# Nanobody variants against a Rhodobacterales histidine kinase

Target, a histidine kinase from Rhodobacterales (possibly a single domain): MIDWNQVDELRSDMGDAFGEVVEVFLQEVDDALLRLSQQEVGPDMAADLHFLKGAALNLGFSSFAALCAEGETLANDGRAEQINLARVLGSYRDSRDAFLSGLARRAA

Starting nanobody, numbered sequentially along the chain: EVQLVESGGGLVQPGRSLTLSCAASGFNVAMWILGWYRQAPGKQRELVAAIEGEDTKYADSVKGRFTISRDNAKNSIYLQMNSLRPEDTALYYCAAKHEFADKEYWGQGTQVTVSS

Predicted starting complex, target first:
Amino acid sequence: MIDWNQVDELRSDMGDAFGEVVEVFLQEVDDALLRLSQQEVGPDMAADLHFLKGAALNLGFSSFAALCAEGETLANDGRAEQINLARVLGSYRDSRDAFLSGLARRAA
Amino acid sequence: EVQLVESGGGLVQPGRSLTLSCAASGFNVAMWILGWYRQAPGKQRELVAAIEGEDTKYADSVKGRFTISRDNAKNSIYLQMNSLRPEDTALYYCAAKHEFADKEYWGQGTQVTVSS
Repeated sequence: MIDWNQVDELRSDMGDAFGEVVEVFLQEVDDALLRLSQQEVGPDMAADLHFLKGAALNLGFSSFAALCAEGETLANDGRAEQINLARVLGSYRDSRDAFLSGLARRAA
Repeated sequence: EVQLVESGGGLVQPGRSLTLSCAASGFNVAMWILGWYRQAPGKQRELVAAIEGEDTKYADSVKGRFTISRDNAKNSIYLQMNSLRPEDTALYYCAAKHEFADKEYWGQGTQVTVSS
């Protein structure tokens, strides 16, 4: 679910800015999920799913990123109606909760 | 444009059933927290039922009698109300709240009256 090696690399690279960078990525994901939720089902969903995939990988949300990648492919192939939007949102929720909980434990 | 349109309210006798419908446009119901709320005269609006993903929640007063459901293909949610009581008389609202953004939308309400 969470690639903690990626999270550790982000923390090392950002130093004191890590908390701010995480907040920015989470806000960007929240904004993109809102946009996705208000789009008509069709190929135009691919752009937001692509963006979500990239942001997810930066945060180490590997399971969420995989679902976004699958959704992007479906949208590009004209099969957007097969995207399981509820599963995409649920994976983000689970990843976000695991990430924040893991950060709290690792801060000690 | 986001809209939530309730329907299915009416006058029914105690012990009967009604189904409320809420048709959503402008967003995908699968990605929002959906709920039914009600407000009786002189009372505060209260949560009746909510659905988020596969998870459902009910007020204690309606457990076992009411069922919320979602149909993603029709972009709609429903409230099946069984064994209706006079205390269920209220204006029933459909609402949608986004889990991760500060957005919520409300319908105009549909009246349910349970009386002999």

All structures and binding effects here are computed rather than measured, and may be mistaken.

## Step 1: Asn28Gln + Met31Gln

With Asn28Gln + Met31Gln in CDR1, predicted binding is much weaker than at the start. Asn28 originally hydrogen-bonds to the target backbone at Ser37 and Gln39, while Met31 rests against target Leu36, Ser37 and Leu85. The variant cannot be placed reliably. Lengthening one amide may spoil its bonds, and a polar replacement for methionine may suit the leucines poorly.

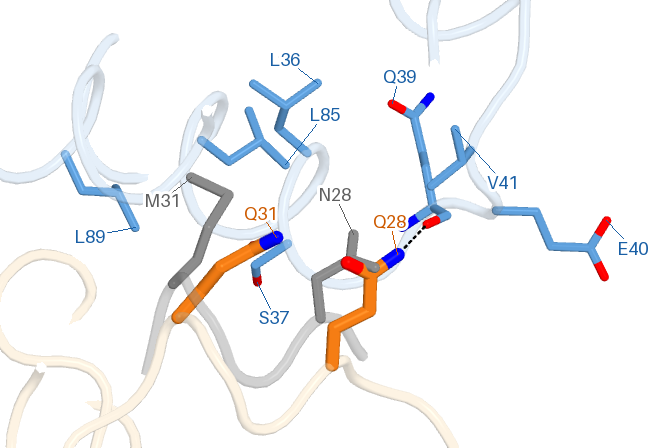
Asn28Gln + Met31Gln near target Leu36, Ser37, Gln39 and Leu85, with old side chains gray, new ones orange and target residues blue. Only one of the repeated predictions is pictured each time, with dashes for its possible hydrogen bonds; the description keeps to bonds found in a majority of the models.

## Step 2: Glu99Asp

Glu99Asp gives a poorer predicted binder than the starting design. In CDR3, Glu99 lies against target Arg93 and forms a salt bridge with it. Aspartate keeps the charge but is one carbon shorter, so reach may matter here, although the variant has no dependable pose to show this.

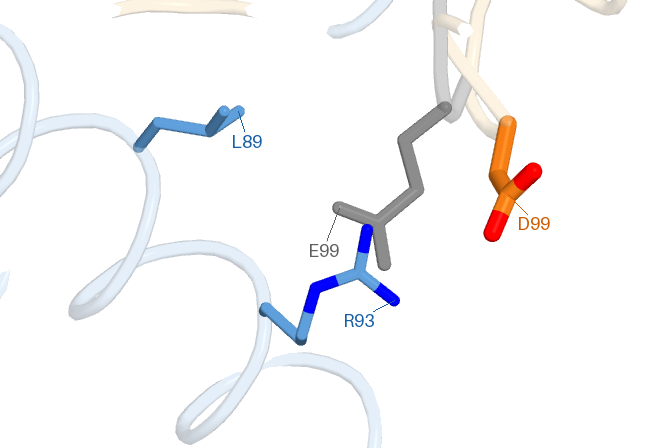
Glu99Asp beside target Leu89 and Arg93.

## Step 3: Trp32Phe + Lys103Glu

Trp32Phe + Lys103Glu leaves predicted binding about the same and is not kept. In CDR1, Phe32 still meets target Ser37 but loses tryptophan's hydrogen bond to it and the contact with target Leu34. In CDR3, Glu103 touches that leucine as lysine does. Target Gln38 trades contact with binder Phe27 for a hydrogen bond with binder Tyr105, so gains and losses may cancel.

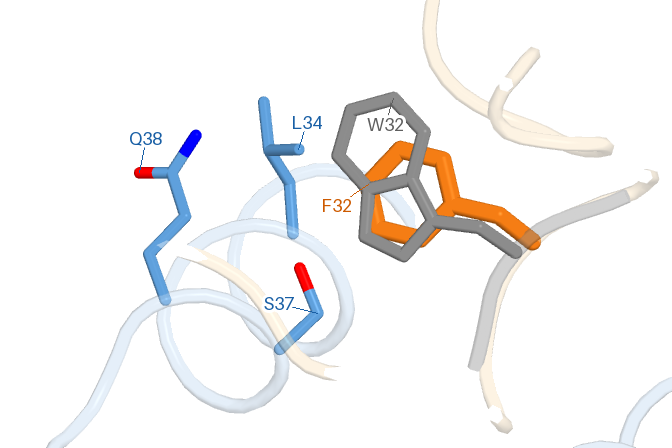
Trp32Phe with target Leu34, Ser37 and Gln38.

## Step 4: Ala30Leu

Ala30Leu underperforms the starting design in silico by a wide margin. Ala30 in CDR1 only grazes target Leu85 and Ala86. Leucine could in principle add hydrophobic contact, but no reliable complex emerges, perhaps because the loop has no room for it in this orientation.

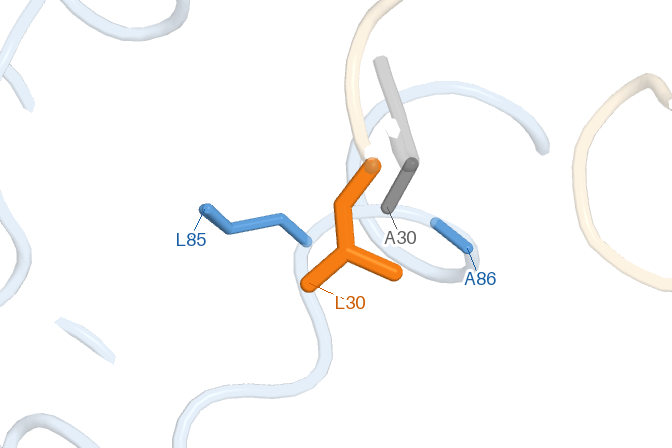
Ala30Leu next to target Leu85 and Ala86.

## Step 5: Asn28Ile + Glu52Arg

Predicted binding is much stronger with Asn28Ile + Glu52Arg, which becomes the best design so far. Ile28 gives up asparagine's side-chain hydrogen bonds, keeps the backbone bond to target Ser37, and nestles against target Ser37, Val41 and Leu85. Binder Met31 now reaches target Leu89, and target Gln38 gains contact with binder Trp32 and a hydrogen bond with binder Tyr105.

In CDR2, Arg52 replaces a salt bridge to target Arg93 with a close pairing of like charges. That looks unfavorable, so hydrophobic packing by Ile28 is the likelier source of the gain, though this step does not separate the mutations.

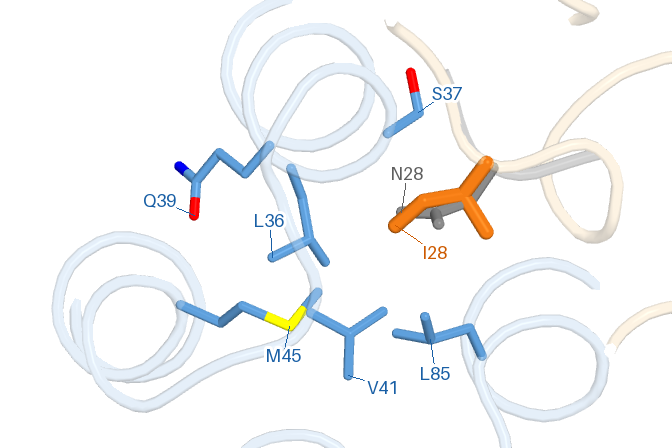
Asn28Ile among target Ser37, Val41, Met45 and Leu85.

## Step 6: Ile28Gln + Ala30Trp

Ile28Gln + Ala30Trp makes a far poorer predicted binder than the best design so far. Glutamine puts a polar group where Ile28 meets target Val41 and Leu85, and tryptophan adds bulk where Ala30 skims target Ala86. The new contacts are uncertain, but both mutations resemble earlier unfavorable ones, and either could be responsible.

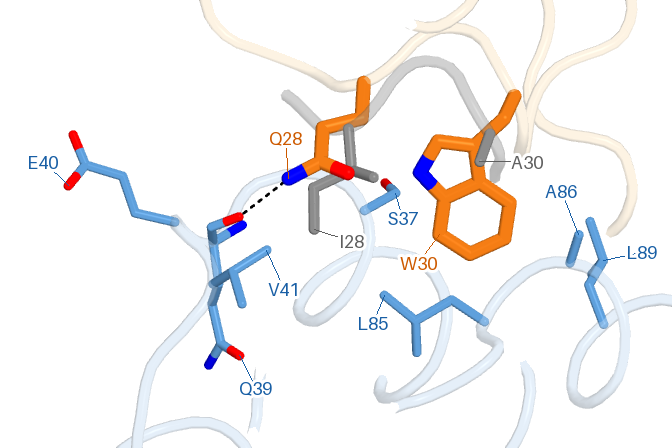
Ile28Gln + Ala30Trp near target Ser37, Val41, Leu85 and Ala86.

## Step 7: Trp32Gln

Trp32Gln performs about level with the best design so far in silico, and tryptophan stays. Trp32 contacts target Leu34, Ser37 and Gln38 and hydrogen-bonds to the serine, whereas Gln32 hardly reaches that serine. Binder Phe27 also loses target Gln38. The contacts do not explain why so little changes; they may simply contribute little.

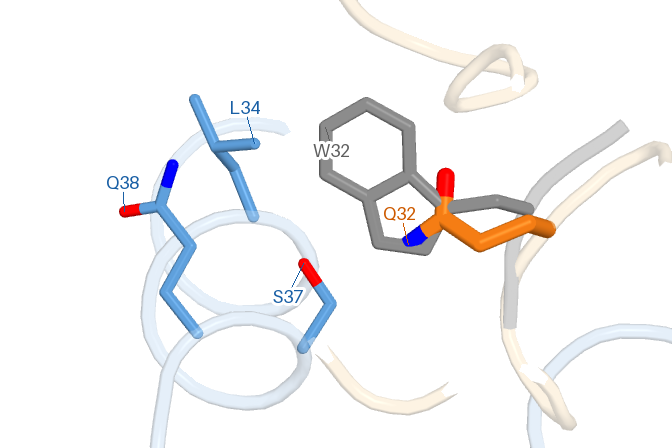
Trp32Gln facing target Leu34, Ser37 and Gln38.

## Step 8: Gly26Asn + Ile28Val

Gly26Asn + Ile28Val sharply weakens predicted binding. Position 26 in CDR1 only brushes target Gln38 with either residue. Val28 retains the backbone bond and packing with target Ser37 but, a carbon smaller than isoleucine, loses target Val41 and Leu85. That loss is a plausible cause, although replacing a flexible glycine could also strain the loop.

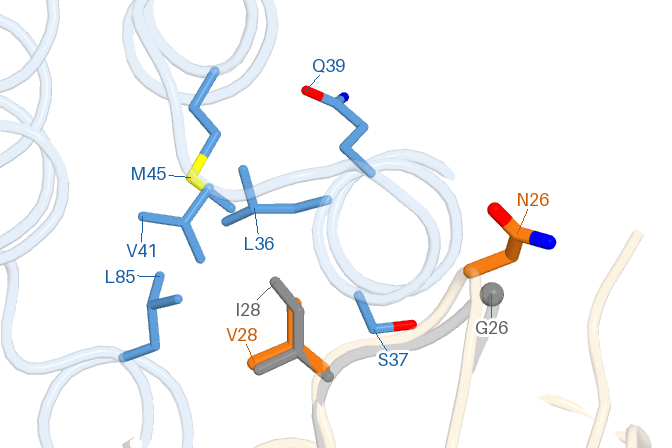
Gly26Asn + Ile28Val with target Ser37, Gln39, Val41 and Leu85.

## Step 9: Ala101Tyr

The Ala101Tyr variant is a much poorer predicted binder. Ala101 in CDR3 touches target Leu34. Tyrosine keeps that contact, adds packing against target Asp30 and Asp31, and hydrogen-bonds to target Gln27 and Asp31. Meanwhile, binder Phe27, Met31 and Trp32 lose their packing with target Gln38, Leu89 and Ser37, respectively. The large ring may gain its local contacts by shifting CDR1 out of a better fit.

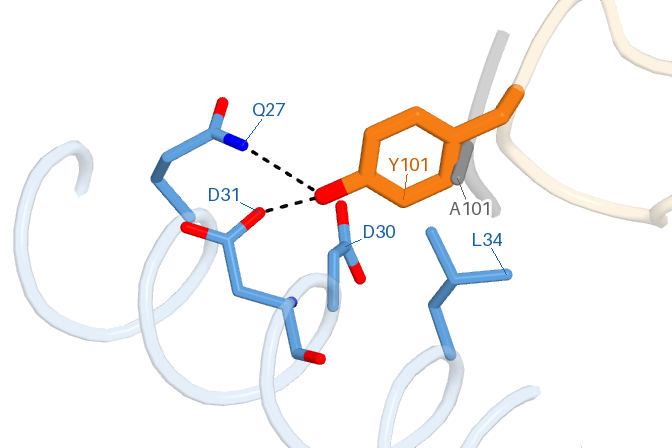
Ala101Tyr alongside target Gln27, Asp30, Asp31 and Leu34.

## Step 10: Ile28Leu + Arg52Tyr + Glu99Thr

In silico, Ile28Leu + Arg52Tyr + Glu99Thr underperforms heavily, with no trustworthy binding pose. Leucine changes the branching of the side chain that fits target Val41 and Leu85. Tyrosine removes the like charge near target Arg93, but threonine cannot replace the salt bridge to it. Altered shape or lost charge pairing could each account for the drop.

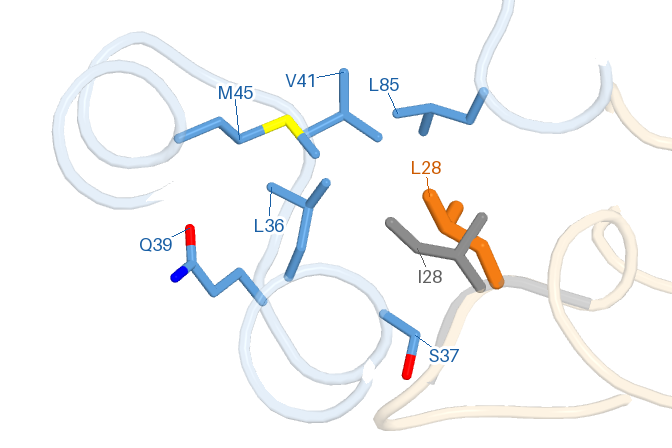
Ile28Leu, overlaid on the earlier design's pose, near target Ser37, Val41, Met45 and Leu85.

## Step 11: Phe27Leu + Met31Tyr

Predicted binding is weaker after Phe27Leu + Met31Tyr. In CDR1, Leu27 keeps only a trace of phenylalanine's contact with target Gln38. Tyr31 holds target Ser37, Leu85 and Leu89 while exchanging Leu36 for Ala86. Binder Trp32 and His98 gain hydrogen bonds to target Ser37, but binder Ile28 moves from target Ser37, Val41 and Leu85 to Gln39. The added bonds apparently do not repay the displaced packing.

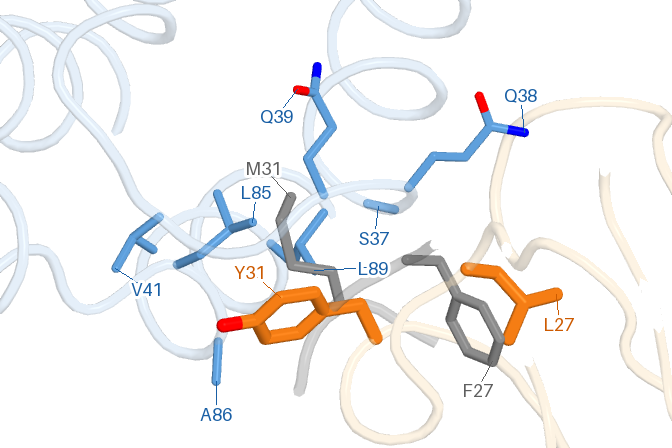
Phe27Leu + Met31Tyr with target Ser37, Gln38, Leu85, Ala86 and Leu89.

## Step 12: Ile28Arg + Trp32Phe + Phe100Tyr

Ile28Arg + Trp32Phe + Phe100Tyr yields a far poorer predicted binder, whose position on the target is unresolved. Arginine brings charge to the site beside target Val41 and Leu85. Tyrosine adds a hydroxyl to a CDR3 ring already surrounded by target Asp30, Leu89, Tyr92, Arg93 and Arg96. Both seem likelier causes than Phe32, which appears in the neutral variant of step 3.

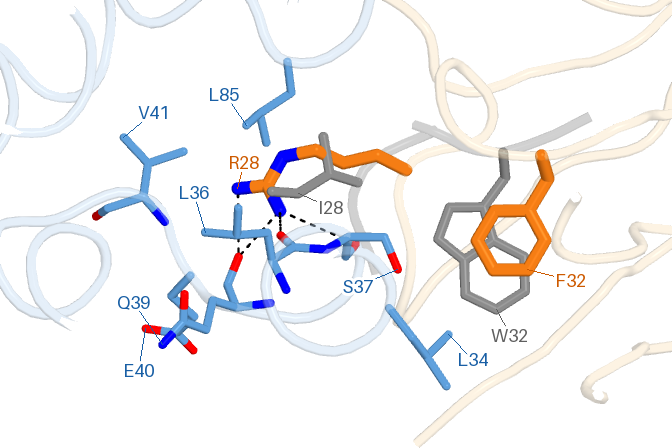
Ile28Arg + Trp32Phe near target Leu34, Ser37, Val41 and Leu85.

## Step 13: Gly26Tyr + Arg52Glu + His98Lys

With Gly26Tyr + Arg52Glu + His98Lys, predicted binding is far weaker and no convincing complex forms. Glu52 could restore the original salt bridge to target Arg93, yet does not rescue the combination. Tyrosine may distort the loop where Gly26 approaches target Gln38, and lysine places a charge where His98 in CDR3 leans on target Leu34.

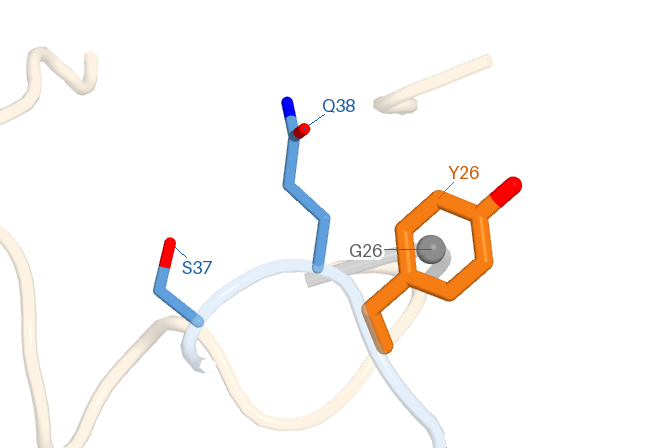
Gly26Tyr, superimposed on the earlier design's pose, beside target Ser37 and Gln38.

## Step 14: Arg52Trp

Arg52Trp makes little difference to predicted binding and is not adopted. Arg52 lies against target Arg93 despite their shared charge, while Trp52 scarcely touches it. Relief of repulsion may offset lost packing, or the position may matter little. Either reading fits Ile28 supplying most of the gain in step 5.

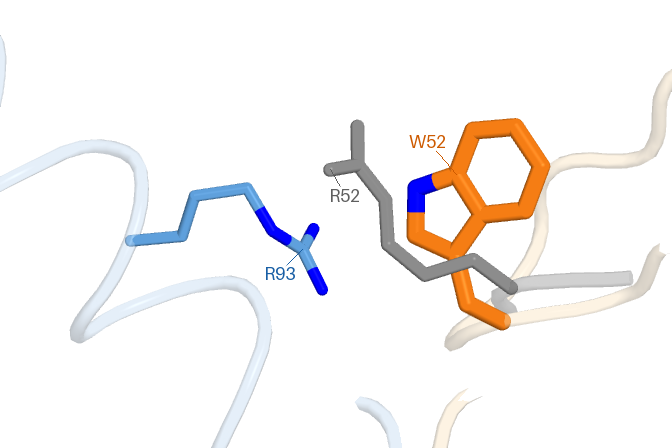
Arg52Trp opposite target Arg93.

## Step 15: Met31Val + Arg52Trp + Lys103Leu

Met31Val + Arg52Trp + Lys103Leu greatly underperforms in silico and cannot be positioned with confidence. Trp52 is neutral alone, and Lys103 makes only glancing contact with target Gln38. Suspicion therefore falls on the short, branched valine, which probably cannot span target Leu36, Ser37, Leu85 and Leu89 as Met31 does.

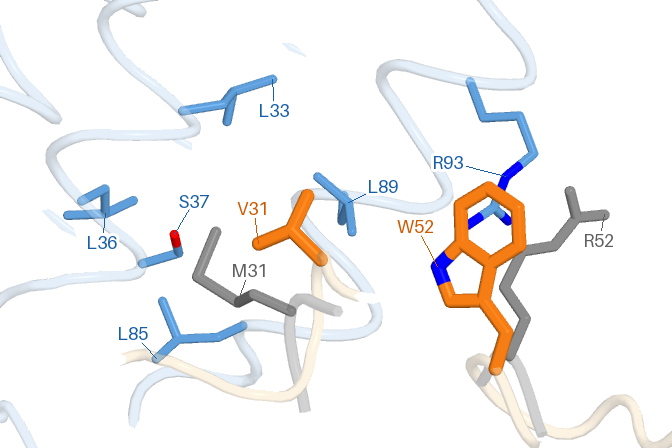
Met31Val + Arg52Trp, overlaid on the earlier design's pose, with target Leu36, Leu85, Leu89 and Arg93.

## Step 16: Trp32Tyr + Arg52Asn + Lys103Val

Trp32Tyr + Arg52Asn + Lys103Val is a better predicted binder than the step 5 design, and all three mutations carry forward. Tyr32 keeps the packing and hydrogen bond with target Ser37 but releases target Leu34 and Gln38, and binder Phe27 also leaves that glutamine. Val103 now packs against target Leu34, while Asn52 sits at the edge of contact with target Arg93. Hydrophobic cover for the leucine and less charge repulsion may both help, but their shares are unknown.

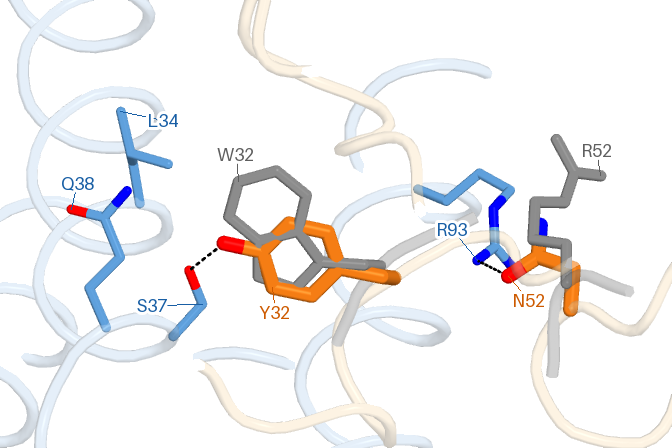
Trp32Tyr + Arg52Asn with target Leu34, Ser37, Gln38 and Arg93.

## Step 17: His98Lys + Phe100Trp

Against the best design so far, His98Lys + Phe100Trp shows much weaker predicted binding and no reliable pose. His98 lies against target Leu33 and Leu34, unpromising neighbors for a charged lysine. Tryptophan may also be too large for the space Phe100 occupies among target Asp30, Leu89, Tyr92, Arg93 and Arg96. Neither mutation is tested alone.

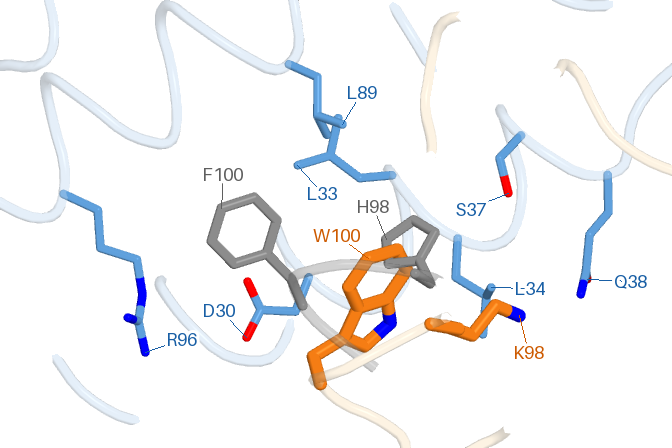
His98Lys + Phe100Trp, placed on the earlier design's pose, near target Asp30, Leu33, Leu34, Leu89 and Arg96.

## Step 18: His98Phe

His98Phe outperforms the step 16 design in silico and is kept. Phe98 preserves histidine's contacts with target Leu33 and Leu34 and extends to target Ser37 and Leu89. Binder Met31 gains target Leu33, while binder Ala101 loses target Leu34. The gain belongs to this single mutation, probably because a larger, nonpolar ring better matches the leucine-rich surface.

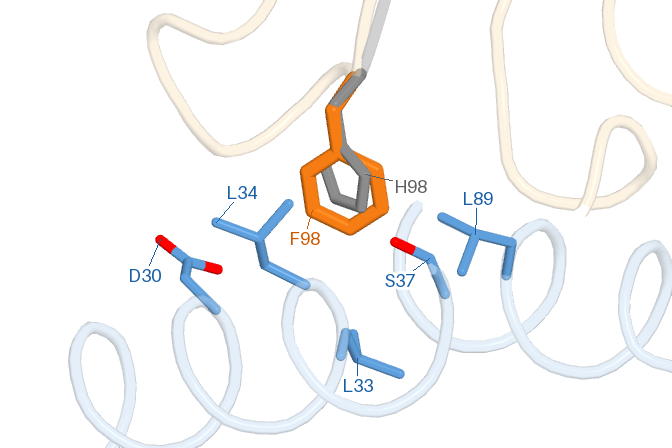
His98Phe among target Leu33, Leu34, Ser37 and Leu89.

## Asn28Ile + Trp32Tyr + Glu52Asn + His98Phe + Lys103Val

The step 18 design is the best overall. It is a much better predicted binder than the start, with a confidently modelled interface in which Asn52 hydrogen-bonds to target Arg93.

Final nanobody: EVQLVESGGGLVQPGRSLTLSCAASGFIVAMYILGWYRQAPGKQRELVAAINGEDTKYADSVKGRFTISRDNAKNSIYLQMNSLRPEDTALYYCAAKFEFADVEYWGQGTQVTVSS

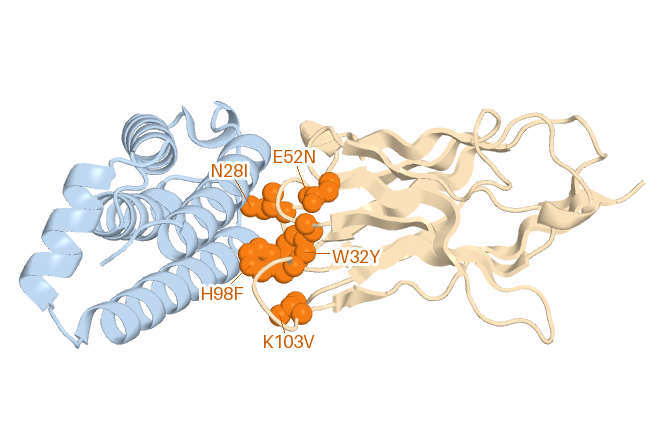
The whole final complex, with the target pale blue, the binder pale orange and side chains that differ from the start as orange spheres.

## What this target wants from a binder

The predictions favor closely fitted hydrophobic side chains over the target's mostly helical patch of Leu33, Leu34, Leu36, Val41, Leu85 and Leu89. Binder Ile28, Met31, Phe98 and Phe100 carry this packing: a branched aliphatic residue at 28, a long flexible one at 31, and nonpolar rings at 98 and 100. Binder Val103 adds cover for target Leu34.

Around that core, the models favor glutamate at binder position 99, long enough to pair with target Arg93. Target Ser37 hydrogen-bonds with binder Tyr32 and the Ile28 backbone, and target Gln38 with binder Tyr105. Binder positions 32 and 52 appear tolerant, with a small neutral residue at 52 in the best design.

Single mutations argue against bulk at binder positions 30 and 101 and a shorter acid at 99. With less certainty, combined mutations argue against replacing Gly26, Ile28 or Met31, placing lysine at 98, or enlarging Phe100. Extra hydrogen bonds are not expected to strengthen binding when they come at the cost of CDR1's hydrophobic fit.